Side-chain swaps in an antibody Fv modelled against ClpS

The surface covered by the binder in this study comprised two helical stretches of the ATP-dependent Clp protease adapter protein ClpS and the short loop following the second. The binder was an antibody Fv, made up of a heavy and a light variable domain. All structures and outcomes came from structure prediction rather than measurement, and real binding may differ.

Target sequence: MPQNKKSQKSDSGMGVDLLDKEKSKNKIQKPSKYQVIYYNDDFTPMDLVTISLCHFFHHSVEKATKITLDIHEKEKGIAGGPYSKEIADTKTLKVVQFFRRAGFPLLAKAEKVE

Starting Fv: VH: QVQLKESGPGLVAPSQSLSITCTVSGFSLSRHTVNWVRQPPGKGLEWLGMIDPEGDTEYNSALKSRLSISKDNSKSQVFLKMNSLHTDDTARYYCARIQRASLGYWGQGTTLTVSS VL: DIQMTQSPASLSASVGETVTITCRASGNGGNFLAWYQQKQGKSPQLLVYYASRLQDGVPSRFSGSGSGTQYSLKINSLQPEDFGSYYCQHQDLYSSTFGGGTKLEIK

Binder residues carry the prefix H: (heavy) or L: (light), and target residues have none. Numbering runs sequentially along each chain and follows no antibody scheme. Each mutant was built on, and compared with, the best design up to that point, termed the template. The first template was the starting Fv, which could not be placed on ClpS with confidence.

(1) H:E54Q/L:L93F left the Fv a stronger predicted binder. The mutant took up a defined position, with L:Phe93 of CDR-L3 lying against Phe98, Arg101 and Ala102 and forming a backbone hydrogen bond to Arg101. An aromatic ring offers a broader face than leucine, which may have suited the neighbouring phenylalanine and the aliphatic stem of the arginine. H:Gln54, in CDR-H2, only grazed Arg100. The contacts pointed to the light-chain swap, but the two were not tested separately. Both were carried into the new template.

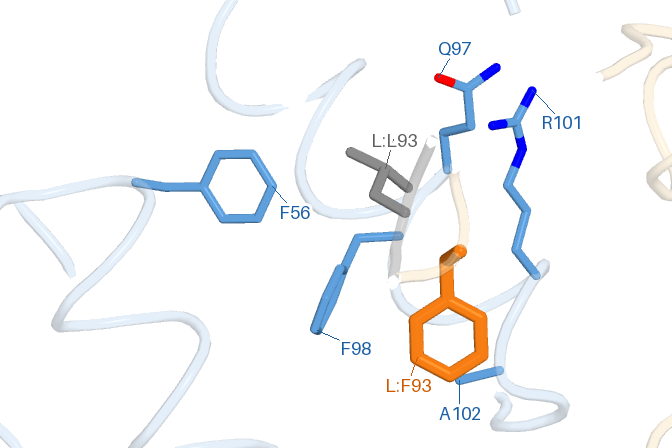
L:L93F beside Phe98, Arg101 and Ala102, with the old side chain in gray, the new one in orange and target residues in blue. Here and below, any dashes link polar atoms that lie close in one sampled model; some don't hold up in repeat predictions, and the text doesn't count them.

(2) Relative to the template, H:D52E/L:F93I/L:Y94G seemed to disfavor complex formation strongly. No reliable placement was found. In the template, H:Asp52 of CDR-H2 had formed a salt bridge with Arg101 and a hydrogen bond to Gln97, while L:Tyr94 had brushed Arg101. The mutant lengthened the acidic side chain, removed the ring of L:Phe93 and put a flexible glycine next to it. Any of these could have disturbed the fit around Arg101, and none was retained.

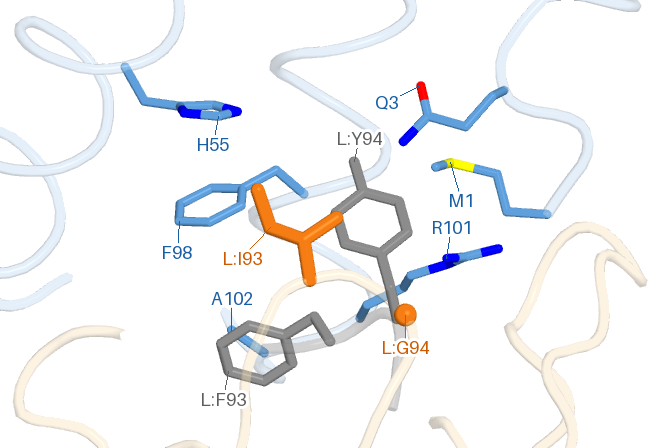
L:F93I/L:Y94G laid onto the template's pose, near His55, Phe98, Arg101 and Ala102.

(3) The L:F32Y mutant was expected to bind ClpS about as well as the template. L:Phe32, in CDR-L1, had rested on Leu48 and Ile51 of the first helical stretch. Tyrosine kept only the contact with Leu48, and L:Phe93 also lost its packing against Arg101. In this pose the added hydroxyl appeared to be tolerated without finding a polar partner, and the template was unchanged.

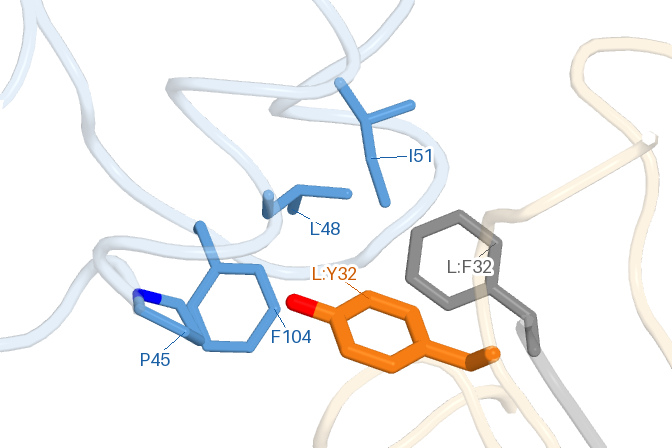
L:F32Y with Pro45, Leu48, Ile51 and Phe104.

(4) H:T33L left the Fv a far weaker binder in the prediction. H:Thr33, in CDR-H1, had been hydrogen-bonded to the backbone of Arg101, whereas the mutant had no dependable position on the target. Leucine is larger and lacks a hydroxyl, so it probably both removed that bond and crowded the target's main chain. Threonine was kept.

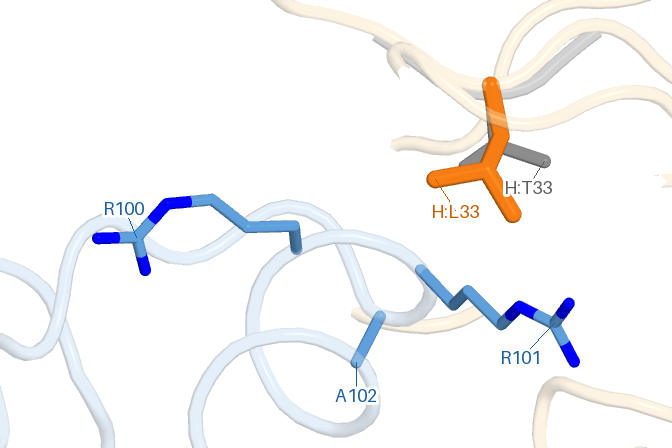
H:T33L superimposed on the template's pose, beside Arg100, Arg101 and Ala102.

(5) Compared with the template, H:M50W appeared to make complex formation much less favorable. H:Met50 of CDR-H2 had lain against Arg101, and with tryptophan the arrangement of the complex became uncertain. Tryptophan often stacks well on arginine, but here its rigid double ring may not have fitted a space that the slender, flexible methionine could occupy. The swap was discarded.

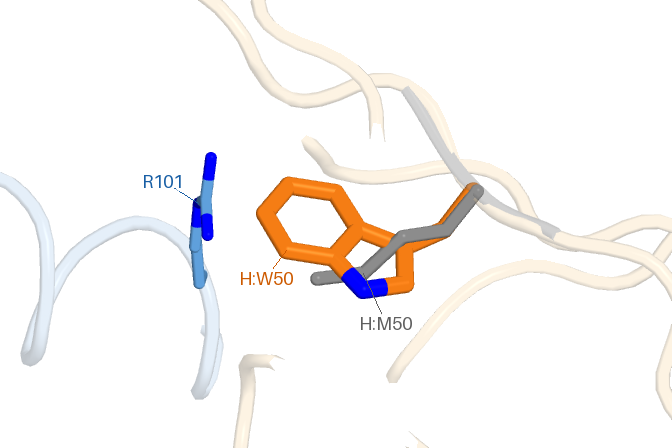
H:M50W and Arg101, with the mutant laid onto the template's pose.

(6) The H:I98E/H:R100N/L:Y94W mutant was predicted to bind about as tightly as the template. It did so in a different pose. In CDR-H3, H:Ile98 had contacted Ala102 and H:Arg100 had leaned on Phe104. Their replacements behaved differently, with H:Glu98 forming a salt bridge to Arg101 and H:Asn100 just reaching Leu48. The slight contact at L:94 moved from Arg101 to Gln97. The new charge pair may have offset the lost packing, although the change of pose made this hard to judge. The template stayed in place.

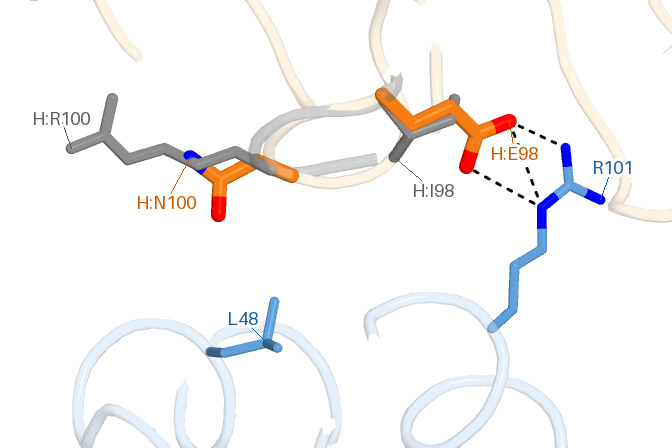
H:I98E/H:R100N near Leu48 and Arg101, with the template laid onto the mutant's pose.

(7) H:Q54N/H:A101S left the Fv an equally good binder by prediction. The shorter H:Asn54 lost the marginal contact with Arg100. In CDR-H3, H:Ala101 had shared a main-chain hydrogen bond with Ala102, while H:Ser101 only skimmed Leu48 and Ala102, a nonpolar pair with little to offer a hydroxyl. The pose shifted, so that L:Phe32 gained Phe98 and L:Phe93 exchanged its packing on Arg101 and Ala102 for Phe56. Gains and losses apparently balanced, and neither swap was adopted.

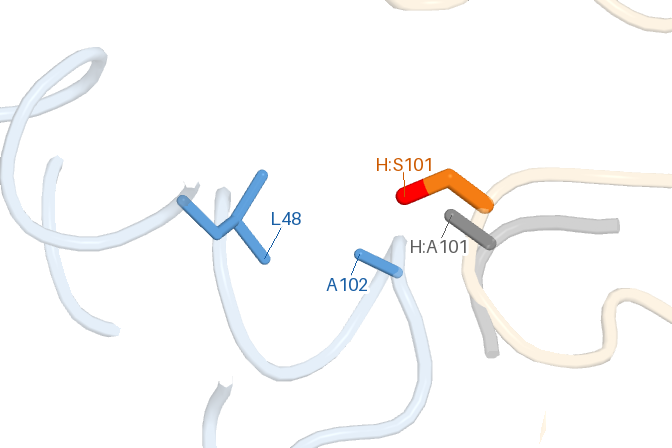
H:A101S next to Leu48 and Ala102.

(8) Relative to the template, H:A101L seemed to favor complex formation greatly. In place of alanine's main-chain hydrogen bond, H:Leu101 made side-chain contact with both Leu48 and Phe98, spanning the two helical stretches. It probably buried a hydrophobic patch that alanine and serine were too small to fill. The pose moved as well: L:Phe32 left Leu48 and gained His55 and Phe98, and H:Gln54 settled against Arg100. A hydrogen bond from H:Asp56 to Gln97 and a contact between L:Tyr50 and Pro45 were lost. Because the swap was made alone, the net gain could be assigned to it, and this mutant became the template.

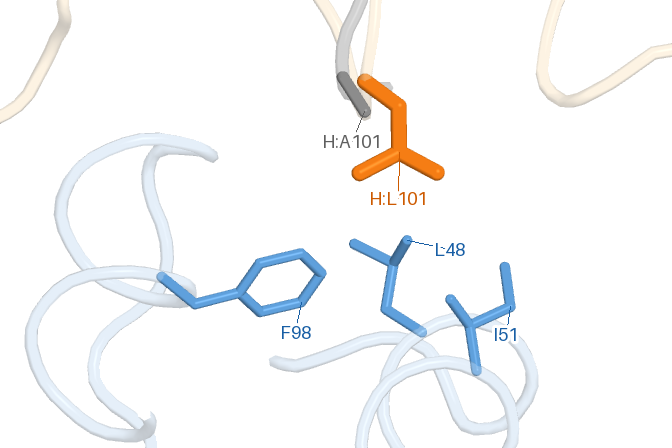
H:A101L among Leu48, Ile51 and Phe98, with the previous template laid onto the new pose.

(9) The H:D52W/H:P53W/H:D56W mutant was expected to bind far less tightly than the template. It could not be positioned with any certainty. Within CDR-H2, H:Asp52 had paired with Arg101, H:Pro53 had rested against Arg100, and H:Asp56 had lightly touched Gln97 and Arg101. Three tryptophans removed two negative charges facing a basic surface, replaced a proline that may have shaped the loop, and added considerable bulk. These effects could not be separated, and the template was retained.

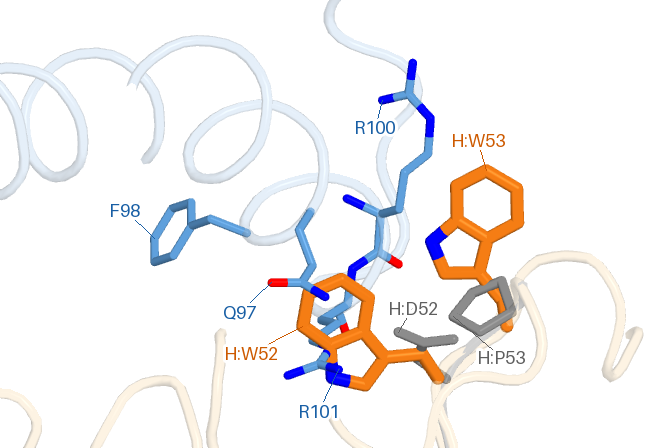
H:D52W/H:P53W overlaid on the template's pose, near Gln97, Phe98, Arg100 and Arg101.

(10) H:R31N/H:D56R/H:I98T left the Fv a much weaker modelled binder. The mutant had no well-defined position, although all three original residues had made only glancing contacts: H:Arg31 of CDR-H1 with Arg100 and Gly103, H:Asp56 with Gln97 and Arg101, and H:Ile98 with Arg101 and Ala102. Such contacts did little to explain so large a loss. Repulsion between H:Arg56 and Arg101 was one possibility, but was not tested alone. None of the swaps was kept.

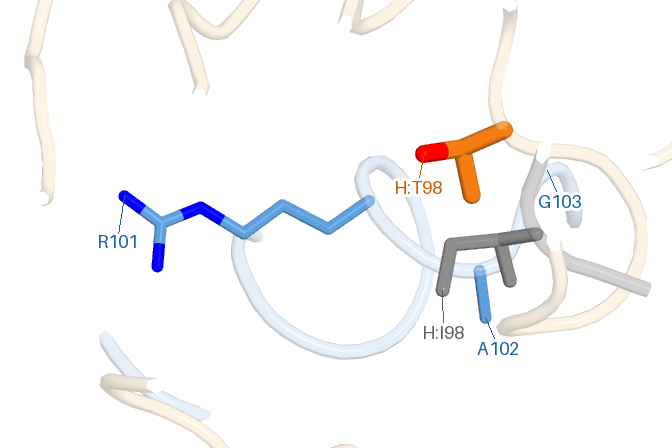
H:I98T with Arg101, Ala102 and Gly103.

(11) Relative to the template, which now carried H:Leu101, L:F32Y seemed to disfavor complex formation markedly. L:Phe32 had by this stage sat among Ile51, His55 and Phe98, and the tyrosine mutant gave no trustworthy complex. The same swap had been neutral in mutant 3. The intervening shift in pose had plausibly moved the ring into a tighter site, where a hydroxyl would clash or be buried without a partner. Phenylalanine remained, and the pair of results showed that predicted tolerance of a swap could depend on its background.

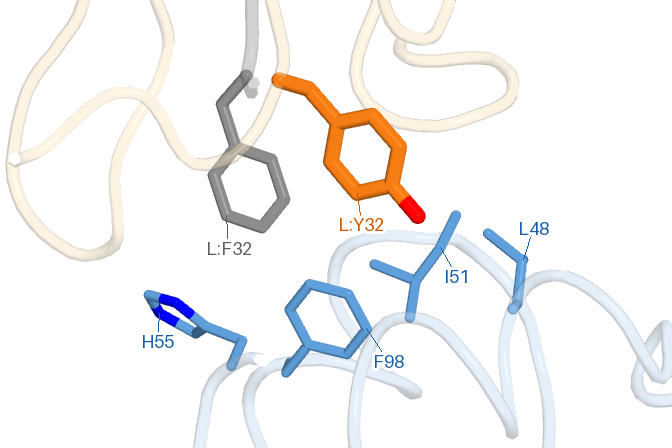
L:F32Y laid onto the template's pose, among Leu48, Ile51, His55 and Phe98.

(12) The H:E58D/L:Q55A/L:Y94F mutant was predicted to bind ClpS roughly as well as the template. In CDR-H2, H:Asp58 preserved the salt bridge that H:Glu58 had made with Arg101, though not the accompanying packing. L:55, in CDR-L2, had no consistent target contact before or after. L:Phe94 gave up the tyrosine's hydrogen bond to Gln97 but lay against Phe56, Lys94, Gln97 and Phe98. Elsewhere, H:Leu101 lost Phe98 and L:Arg53 lost its packing against Asp47. The wider contact of the ring may have compensated for these losses. The template was not replaced.

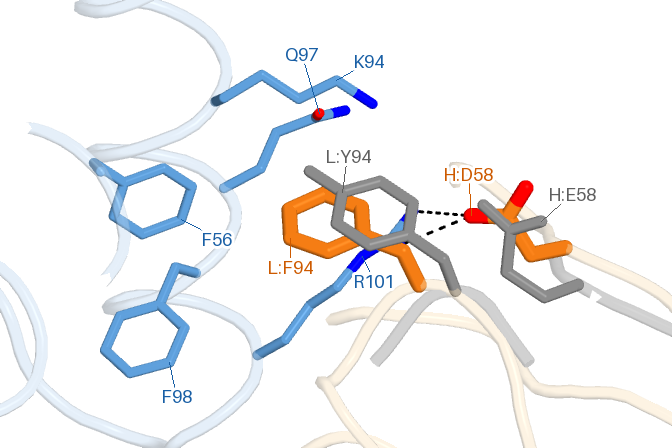
H:E58D/L:Y94F with Phe56, Lys94, Gln97, Phe98 and Arg101.

(13) H:R31Y/H:Q54E/L:S96G left the Fv a stronger binder in the model. The contacts did not account for this. H:Tyr31 grazed Arg100 and Gly103 just as the arginine had, H:Glu54 touched Arg100 more lightly than the glutamine, and L:96 in CDR-L3 made no lasting contact in either form. The heavy-chain swaps did remove a positive charge and restore a negative one near Arg100, so electrostatics may have contributed, but no swap could be credited individually. All three entered the template.

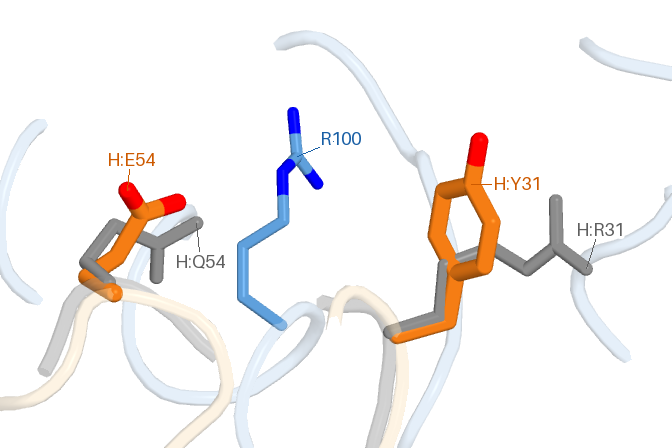
H:R31Y/H:Q54E beside Arg100.

(14) Compared with the template, H:E54R/H:I98F appeared to disfavor complex formation strongly. H:Arg54 lost the glutamate's slight contact with Arg100, and H:Phe98 merely brushed Arg101 where the isoleucine had been seated against Ala102. Packing was also lost between H:Arg100 and Phe104, L:Arg53 and Ile51, and L:Tyr94 and Gln97. Charge repulsion, or a bulky ring prising the surfaces apart, could each have caused such widespread loosening. Neither swap was carried forward.

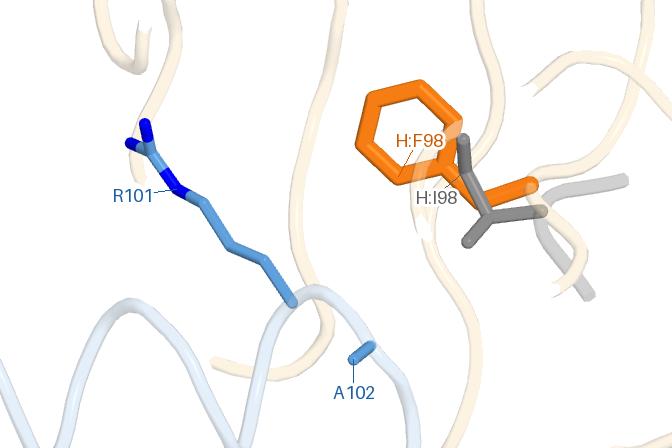
H:I98F next to Arg101 and Ala102.

(15) The H:T33I/L:F32I mutant was expected to bind much less tightly than the template. Its placement on ClpS was unresolved. Isoleucine at H:33 kept the branched shape of threonine but had no hydroxyl for the Arg101 backbone, echoing mutant 4. At L:32 it removed the flat ring that had covered Ile51, His55 and Phe98. Either loss might have sufficed, and the template stood.

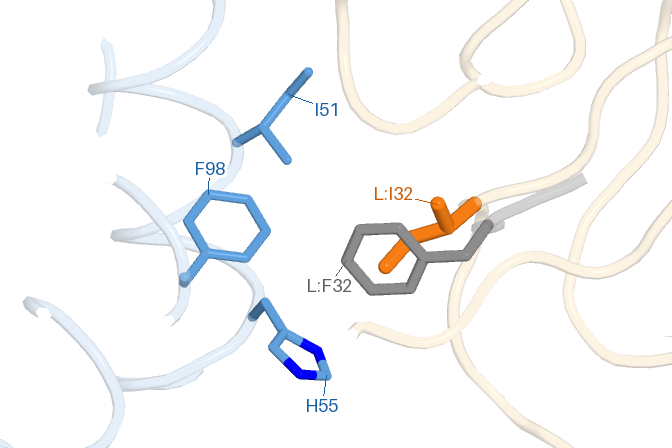
L:F32I superimposed on the template's pose, with Ile51, His55 and Phe98.

The best design overall was mutant 13, which had a confidently modelled interface and was predicted to bind far better than the starting Fv. It differed from the start by H:R31Y/H:A101L/L:L93F/L:S96G, H:54 having returned to glutamate.

Final Fv: VH: QVQLKESGPGLVAPSQSLSITCTVSGFSLSYHTVNWVRQPPGKGLEWLGMIDPEGDTEYNSALKSRLSISKDNSKSQVFLKMNSLHTDDTARYYCARIQRLSLGYWGQGTTLTVSS VL: DIQMTQSPASLSASVGETVTITCRASGNGGNFLAWYQQKQGKSPQLLVYYASRLQDGVPSRFSGSGSGTQYSLKINSLQPEDFGSYYCQHQDFYSGTFGGGTKLEIK

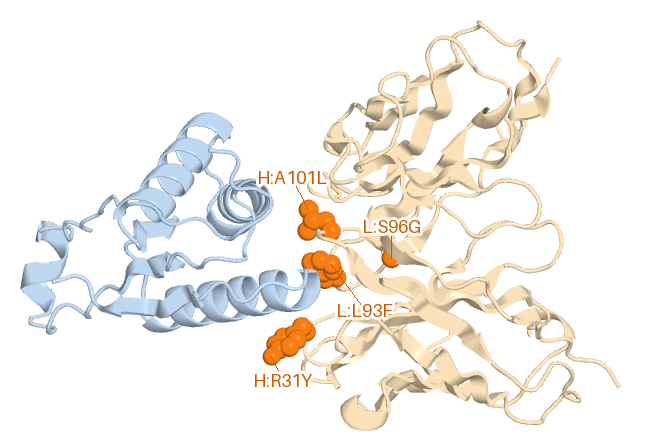
The whole final complex, with ClpS in pale blue, the Fv in pale orange and the side chains that differ from the start as orange spheres.

The predictions favored a binder that combined two kinds of contact. The first was hydrophobic cover across Leu48, Ile51, His55 and Phe98. Here leucine at H:101 gave the one large gain traceable to a single swap, phenylalanine was preferred at L:32, and L:Phe93 extended the cover to Arg101 and Ala102. The second was a close-fitting enclosure of Arg101, with acidic side chains at H:52 and H:58, a slim methionine at H:50 and a threonine at H:33 bonded to its backbone. Around these, H:Pro53 met Arg100, H:Ile98 met Ala102, H:Arg100 met Phe104, L:Tyr50 met Ile51, L:Arg53 paired with Asp47 and L:Tyr94 was hydrogen-bonded to Gln97.

The predictions argued against larger nonpolar residues at H:33, tryptophan at H:50, and tyrosine at L:32 once H:Leu101 was present. They also disfavored added bulk or positive charge in CDR-H2 opposite Arg100 and Arg101, and loss of the rings at L:32 and L:93, although that evidence came from mutants carrying several swaps.